# Side-chain replacements in a minibinder against a MoaD/ThiS family protein

The starting design is a 67-residue minibinder that lays two helices and their connecting loop against a MoaD/ThiS family protein from Flavobacterium.

Target sequence: MQIKIKYFGQLTDITHKEEEIIFIDKDKITCIELIDNLLLKYKGLEEILFKIAINKKLQNKNYIINQEDEIALLPPFAGG

Starting design: PSPLERRLYVRNMKQFLRSVEAQIERYSLSSLEIVIAYLQQEIKEYGSIPEVEDMLRRLRAEAARKQ

Modelled complex:
Amino acid sequence: MQIKIKYFGQLTDITHKEEEIIFIDKDKITCIELIDNLLLKYKGLEEILFKIAINKKLQNKNYIINQEDEIALLPPFAGG
Amino acid sequence: PSPLERRLYVRNMKQFLRSVEAQIERYSLSSLEIVIAYLQQEIKEYGSIPEVEDMLRRLRAEAARKQ
């Protein structure tokens, strides 16, 4: 599947891009699987906290991603 | 939120807003809508500050120009 991801805030200082398309050789992945893939790709992401928003809503790590989903990584503001 | 939680929120929000200000004219309509929705969610949970209200006005104006 192909997944379009947008990066906001200080995350663009790590990825050096505002968006990208990631190819995943699976029909479905969870948020945690996507996060693991990104952590392998971008060393600096381990050092900061970030949240994942899917279709403009913060989702838990067990959410199963579909190809049409709108995916954004955003920095946290507080503990939640 | 506690006073500590609000202080962290204000600090981290101001950092985010500086990034948004640098990029706002380049954001697509989709990216503008994502940032607007995210800021609205955070205000609802932690409360607003004048800087967020000003940025929301700018983001909405930019989104209207791109429609």
């Amino acid at each position: 599947m192909q997944i379009k991801i947008k990066y906001f805030g200080q995350l663009t200082d790590i990825t050096h891009k505002e968006e990208e398309i990631i190819f995943i050789d699976k029909d479905k992945i969870t948020c945690i699987e996507l996060i693991d893939n990104l952590l392998l790709k971008y060393k600096g992401l381990e050092e900061i906290l970030f949240k994942i928003a899917i279709n403009k809503k913060l989702q838990n790590k067990n959410y199963i991603i579909n190809q049409e989903d709108e995916i954004a990584l955003l920095p946290p503001f507080a503990g939640g | 939120p506690s006073p500590l939680e609000r202080r962290l929120y204000v600090r981290n929000m101001k950092q985010f807003l500086r990034s948004v200000e640098a990029q706002i004219e380049r954001y697509s309509l989709s990216s503008l809508e994502i940032v607007i929705a995210y800021l609205q969610q955070e205000i609802k949970e932690y409360g607003s500050i004048p800087e967020v209200e000003d940025m929301l006005r700018r983001l909405r104006a930019e989104a209207a120009r791109k429609q």

From the binder's first helix, Tyr9, Asn12, Met13 and Phe16 meet target Phe77, as do Tyr38 and Glu42 from the second. Binder Phe16, Tyr27, Ser31, Ile34 and Val35 gather around another ring, target Phe8. Polar side chains reach target Lys6, Gln10, Lys51, Lys56 and Glu70.

All structures and outcomes here are computed rather than measured, with each change's effect inferred from a predicted complex. Each variant is built on and compared with the template, the best design so far, which is initially the starting design. Replacements are always in the binder.

## Tyr46Ser

Tyr46, in the second helix, rests against target Ala78. With serine here, the variant ranks about level with the template, which is kept. Serine only grazes Ala78, and binder Asn12 and Gln41 lose their hydrogen bonds to the target backbone. The ring appears dispensable in this setting.

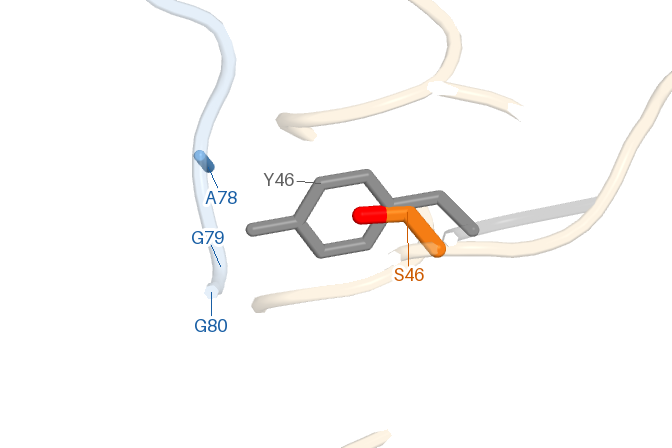
Tyr46Ser near target Ala78, Gly79 and Gly80, with the old side chain gray, the new one orange and target residues blue. Throughout, dashed lines are the polar contacts of just the one model drawn; a bond that most other predictions lack is treated as absent in the text.

## Glu5Met/Phe16Val

In the first helix, Glu5 hardly reaches target Ala78, while Phe16 lies against target Phe8, Gly9, Pro75 and Phe77. The pair is predicted to diminish binding greatly. No reliable placement of the binder emerges. Valine is probably too short to span the surface the ring covered, although this variant cannot separate the two replacements.

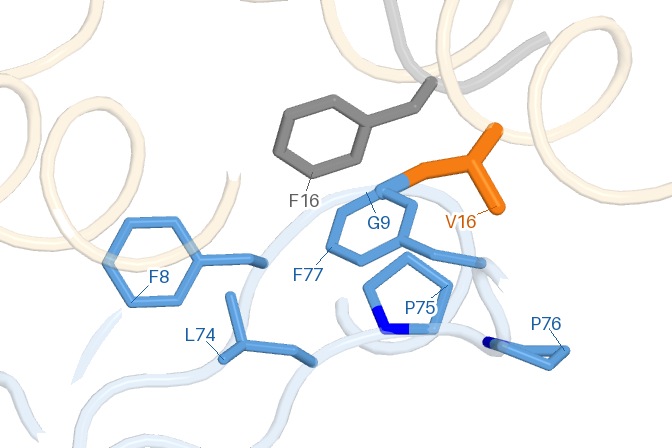
Phe16Val among target Phe8, Gly9, Pro75 and Phe77.

## Ala37Ser

Ala37, in the second helix, touches target Lys56. The calculation is essentially indifferent to serine here, and the template stays. Serine keeps the contact and adds a hydrogen bond to the lysine's backbone. Such a bond may do little more than replace one with water.

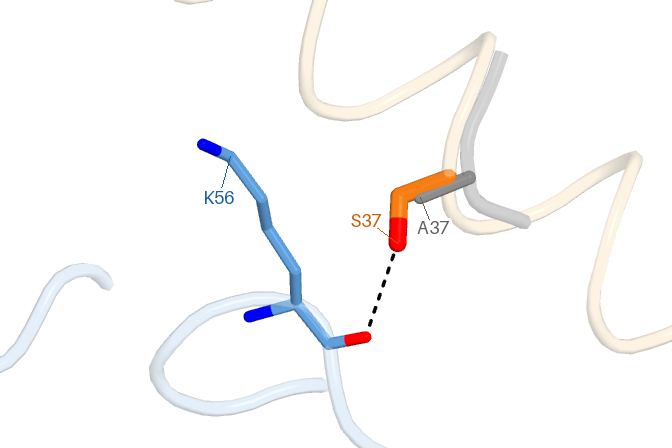
Ala37Ser beside target Lys56.

## Gln15Leu/Ser31Phe

Gln15, in the first helix, hydrogen-bonds to target Gln10. Ser31, in the second, bonds to target Lys6 and touches target Phe8. This variant ranks lower, and its position on the target is uncertain. Neither new side chain can hydrogen-bond, and phenylalanine may crowd the space serine occupied, so either could be responsible.

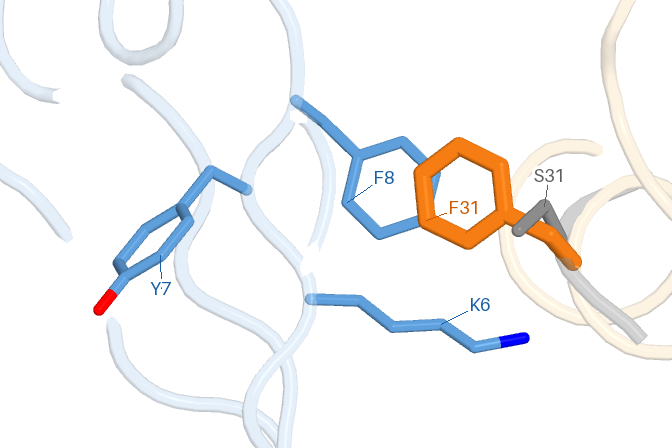
Ser31Phe laid onto the earlier design's pose, near target Lys6, Tyr7 and Phe8.

## Ser30Asp

Early in the second helix, Ser30 hydrogen-bonds to target Lys6 and Glu70. Aspartate leaves the modelled interaction about as strong as before and is not adopted. It puts a negative charge near Glu70, and binder Glu33 loses its salt bridge to target Lys56. These contacts look less favorable and do not explain the tie.

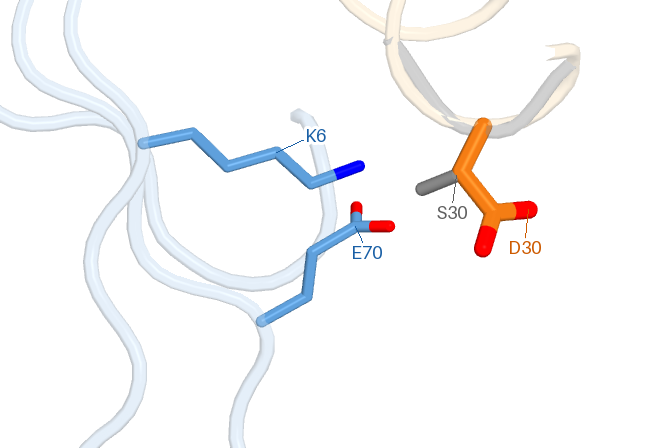
Ser30Asp with target Lys6 and Glu70.

## Glu33Tyr/Glu42Met

Both glutamates form salt bridges from the second helix, Glu33 with target Lys56 and Glu42 with target Lys51. Glu42 also touches target Phe77. The ranking hardly moves, so the template stands. Tyrosine lies along Lys56 and methionine against Phe77, suggesting that nonpolar contact can make up for the lost charge pairs.

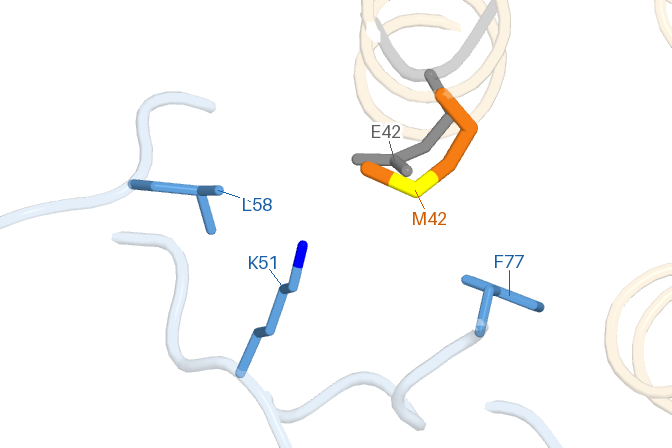
Glu42Met near target Lys51, Leu58 and Phe77.

## Phe16Val

Here the only change is at Phe16, the ring that meets target Phe8, Gly9, Pro75 and Phe77. The modelled interaction gets much weaker. Again there is no dependable bound arrangement, so this replacement is enough to account for the earlier loss with Glu5Met. Valine offers less surface and is a poorer helix former, and both may matter.

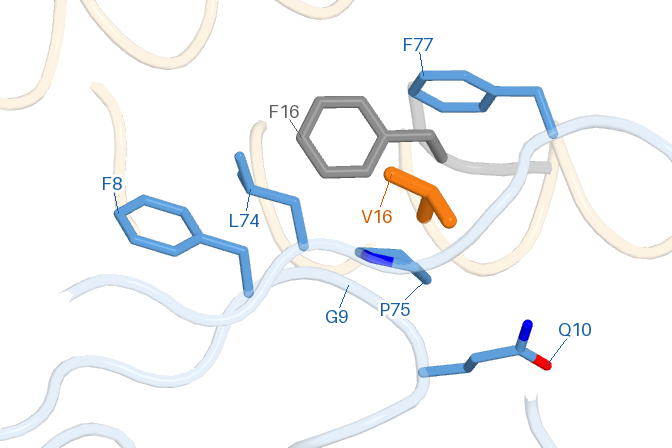
Phe16Val with target Phe8, Gly9, Leu74, Pro75 and Phe77.

## Ser28Tyr/Tyr46Lys

Ser28 hydrogen-bonds to target Lys6 from the loop, and Tyr46 contacts target Ala78. The calculation disfavors this combination. The binder cannot be placed with confidence, which leaves the cause open. Since serine is tolerated at position 46, the new positive charge there or the added bulk in the loop is a likelier cause than the missing ring.

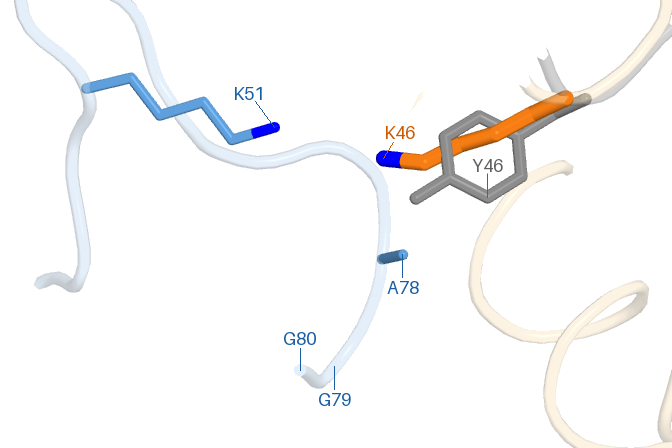
Tyr46Lys near target Lys51, Ala78, Gly79 and Gly80.

## Glu33Ala/Leu39Phe

Glu33 pairs with target Lys56, while Leu39, farther along the second helix, only brushes target Phe77. Predicted binding is about the same, and neither replacement is kept. Alanine nearly loses touch with Lys56, whereas the new ring reaches Phe77. The two effects may be small or may cancel.

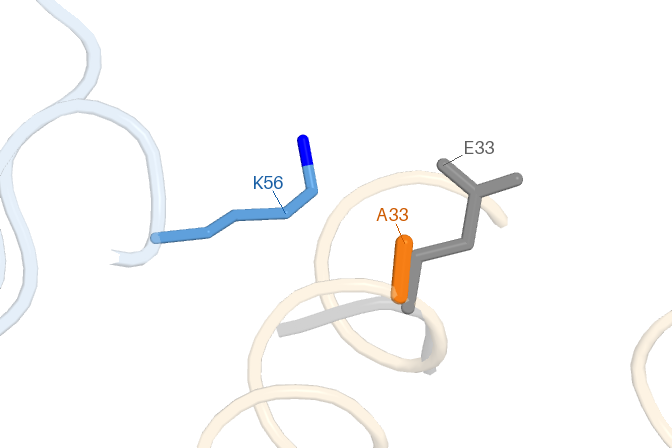
Glu33Ala beside target Lys56.

## Gln23Phe/Glu42Asp

Gln23, in the first helix, makes only glancing contact with target Thr12 and Glu18. Glu42 pairs with target Lys51 and leans on target Phe77. The variant ranks far lower, with no trustworthy model of the complex. Aspartate keeps the charge but may be too short to cover Phe77, while phenylalanine may suit its polar neighbors poorly. Their shares of the loss cannot be separated.

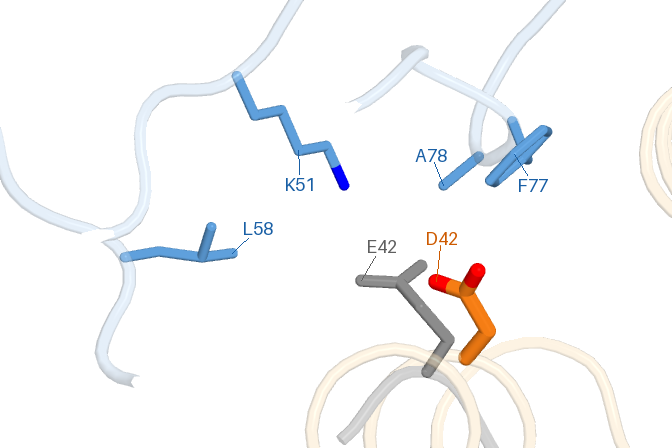
Glu42Asp near target Lys51, Leu58, Phe77 and Ala78.

## Met13Ile

Met13 meets target Phe77 from the first helix. The isoleucine variant ranks alongside the template and does not displace it. Isoleucine touches the same ring, so either hydrophobic shape seems to serve.

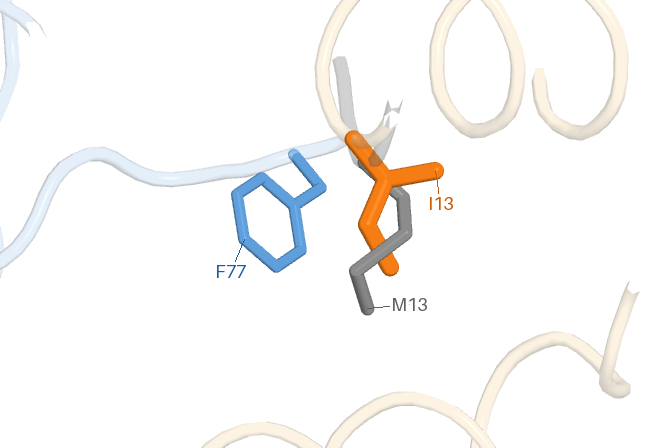
Met13Ile beside target Phe77.

## Tyr9Ala/Gln23Arg

Both positions lie in the first helix, Tyr9 against target Phe77 and Gln23 just within reach of target Thr12 and Glu18. Together the replacements are predicted to boost binding, and this variant becomes the template.

Arginine hydrogen-bonds to Thr12 and forms a salt bridge with Glu18. Alanine still touches Phe77, as binder Tyr46 now does too, though binder Ala37 draws away from target Lys56. A long, positive side chain reaching an acidic partner is a plausible source of the gain, but removing the bulk of Tyr9 may also contribute.

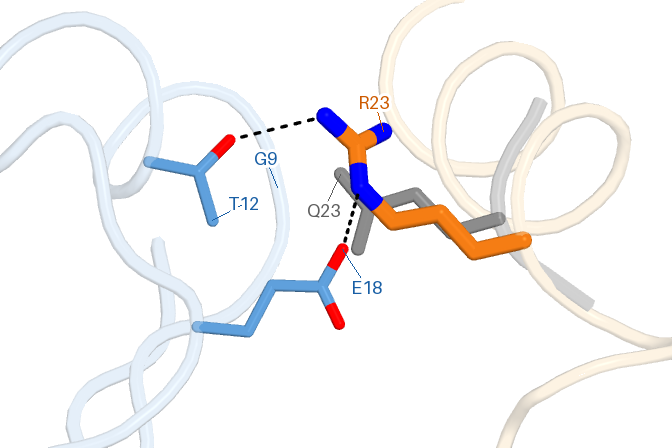
Gln23Arg with target Gly9, Thr12 and Glu18.

## Arg26Tyr/Ile34Thr

In the new template, Arg26 ends the first helix with a salt bridge to target Glu18. Ile34, in the second, sits among target Phe8, Lys56, Glu70 and Ala72. The modelled interaction gets weaker. Tyrosine finds no lasting partner, and threonine retains only Phe8. Losing the charge pair, shrinking the hydrophobic contact, or both could explain the decline.

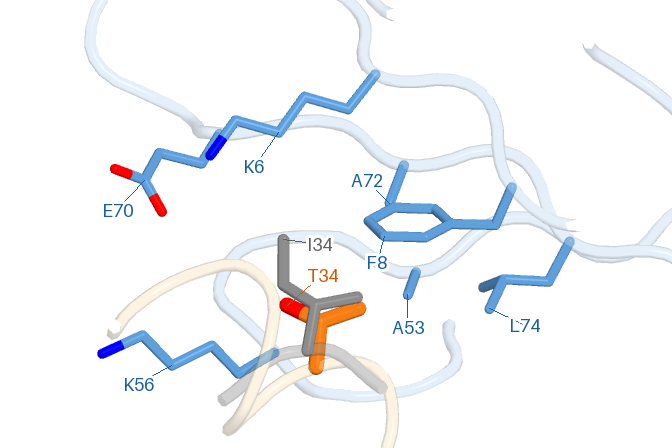
Ile34Thr among target Phe8, Lys56, Glu70, Ala72 and Leu74.

## Ser28Asp/Ala37Leu

The loop's Ser28 hydrogen-bonds to target Lys6, and Ala37 now scarcely meets target Lys56. This pair is favored by the calculation, and both replacements enter the template.

Aspartate forms a salt bridge with Lys6 and leucine extends to Lys56, while binder Ile34 trades Lys56 for target Leu74. A lysine offers both a charged tip and a hydrocarbon stem, so an acid and a nonpolar side chain can each be a suitable partner. Which matters more here is unresolved.

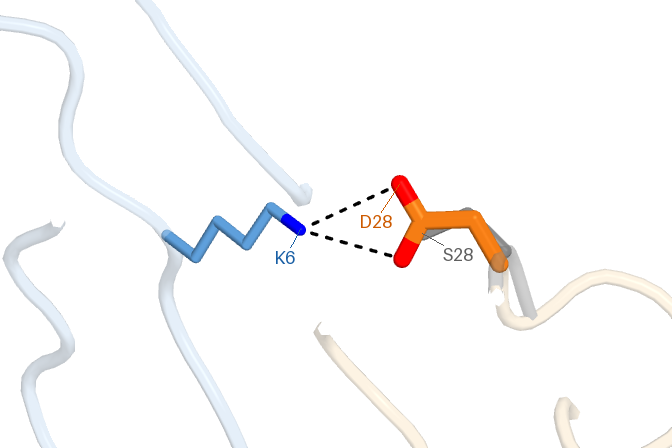
Ser28Asp beside target Lys6.

## Phe16Ile/Tyr38Phe

Phe16 spans target Phe8, Gly9, Pro75 and Phe77. From the second helix, Tyr38 covers target Leu74, Pro75 and Phe77 and hydrogen-bonds to the Pro75 backbone. Predicted binding falls sharply.

Isoleucine reaches only Pro75. Phenylalanine at position 38 keeps the ring contacts but lacks the hydroxyl for the hydrogen bond, and binder Gln15 loses its bond to target Gln10. The resemblance to Phe16Val points toward position 16, though the missing hydroxyl may add to the cost.

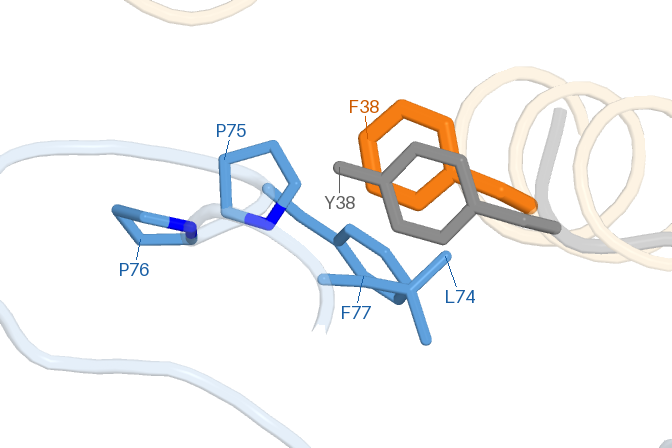
Tyr38Phe with target Leu74, Pro75, Pro76 and Phe77.

## Asn12Gln/Glu42Leu

Asn12, in the first helix, touches target Phe77 and hydrogen-bonds to its backbone. Glu42 contacts the same residue and pairs with target Lys51. The calculation shows no clear preference, leaving the template in place.

Glutamine merely skims target Pro76 and Ala78. Leucine and binder Gln41 lie against Phe77, but binder Met13 loses that contact and Gln15 its bond to target Gln10. A gain at one position could be masking a loss at the other.

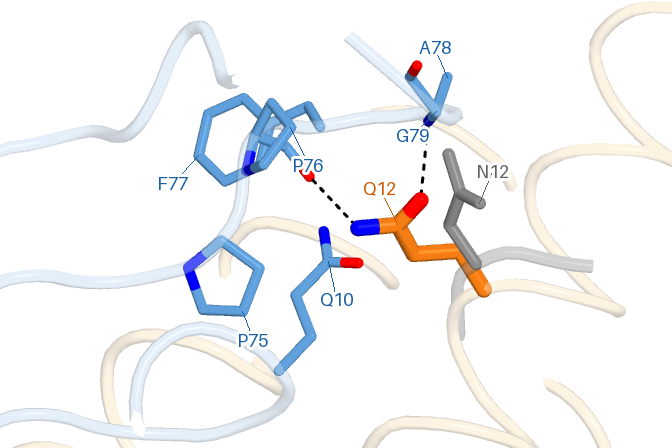
Asn12Gln near target Gln10, Pro76, Phe77 and Ala78.

## Met13Arg/Phe16Val

Met13 and Phe16 sit a helical turn apart and share target Phe77, with Phe16 also meeting target Phe8, Gly9 and Pro75. The variant is strongly disfavored by the calculation.

Arginine makes no consistent contact, and valine keeps only Pro75. Binder Asn12 lets go of Phe77, and the hydrogen bond from Tyr38 shifts to the backbone of target Pro76. New contacts from binder Ala9 and Gln41 evidently do not compensate. Phe16Val was very costly alone, so the effect of arginine remains uncertain.

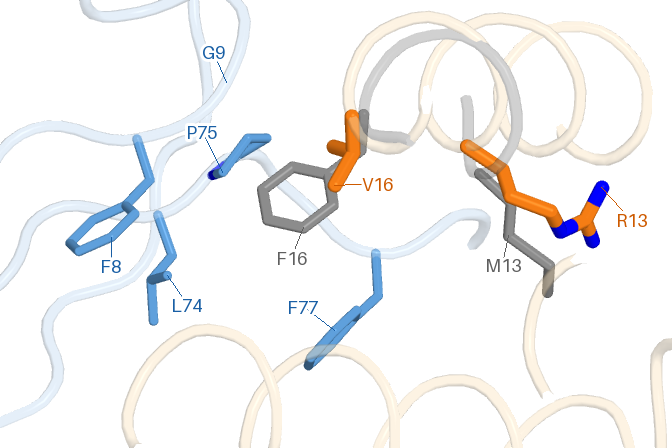
Met13Arg/Phe16Val with target Phe8, Gly9, Leu74, Pro75 and Phe77.

## Tyr27Glu/Glu42Phe

Tyr27 rests on target Phe8 from the loop, while Glu42 engages target Lys51 and Phe77. This combination ranks far below the template.

Glutamate at position 27 has no stable partner, and phenylalanine at 42 touches Phe77 without the salt bridge. Binder Arg23 shifts from target Thr12 toward Phe8 and the Tyr7 backbone. Exchanging a ring for a charge beside hydrophobic Phe8 is a likely cost, although this pair alone cannot establish that.

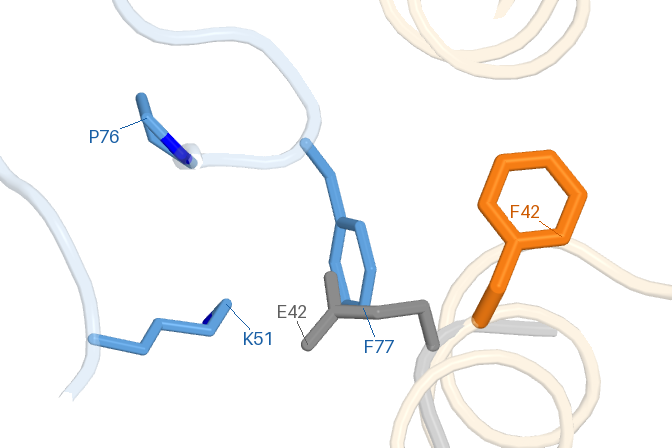
Glu42Phe, as part of the double replacement, near target Lys51, Pro76 and Phe77.

## Glu42Phe

Now Glu42, the partner of target Lys51 and Phe77, is replaced with Tyr27 left intact. The modelled interaction gets stronger, and the replacement is kept.

The new ring lies against Phe77, joined by binder Gln41 and Glu45, and binder Leu37 reaches target Lys57. Some first-helix contacts, from Asn12, Gln15 and Ser19, are lost. Enclosing Phe77 seems to be worth more than the salt bridge. Methionine and leucine here only tied, suggesting an advantage for a ring, but each came with another replacement. This result also implicates Tyr27Glu in the preceding loss.

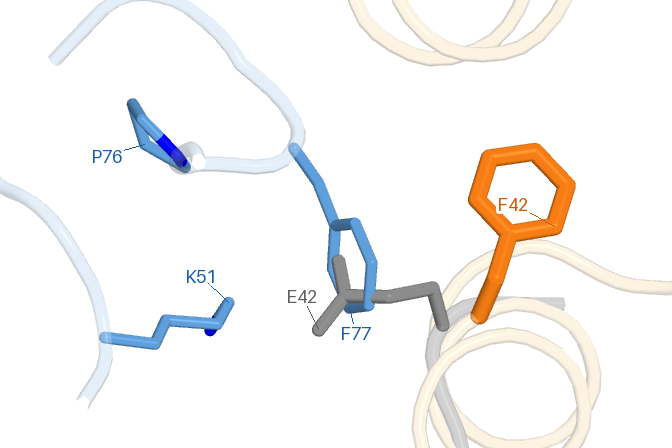
Glu42Phe alone, near target Lys51, Pro76 and Phe77.

## Tyr9Ala/Gln23Arg/Ser28Asp/Ala37Leu/Glu42Phe

These accumulated replacements give the best design of the series. It ranks far higher than the starting design, and its interface is predicted with confidence.

Final design: PSPLERRLAVRNMKQFLRSVEARIERYDLSSLEIVILYLQQFIKEYGSIPEVEDMLRRLRAEAARKQ

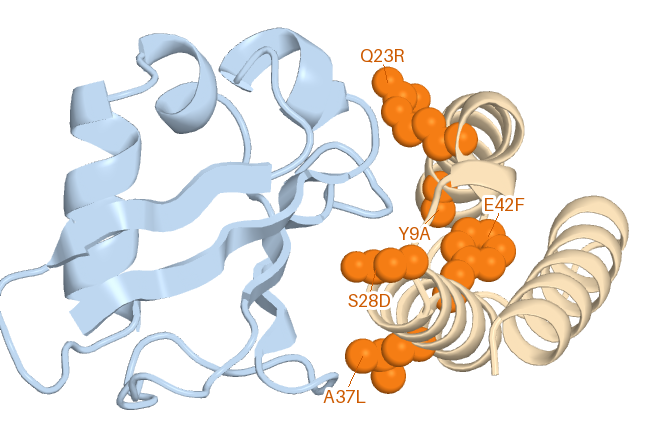
The whole final complex, with the target pale blue, the binder pale orange and the side chains that differ from the start as orange spheres.

## What this target wants from a binder

The predictions favor hydrophobic cover over target Phe8 and the stretch from Leu74 to Phe77. The clearest evidence is for phenylalanine at binder positions 16 and 42, each tested alone, followed by the ring of Tyr27. Ile34 and Tyr38 also sit centrally, though their support comes from paired replacements. Position 13 accepts methionine or isoleucine.

Around this core, the calculation favors designs with arginine at binder position 23 facing target Glu18, aspartate at 28 facing target Lys6, leucine at 37 along target Lys56, and alanine at 9. These arrived in pairs, so none earns individual credit. Binder positions 30, 33 and 46 tolerate some change.

The predictions argue most strongly against valine at position 16 and a negative charge at 27. Disfavored pairs also advise caution with isoleucine at 16, large rings at 23, 26, 28 or 31, threonine at 34 and aspartate at 42. Overall, they favor keeping the target's two phenylalanines well covered, with complementary charges at the rim.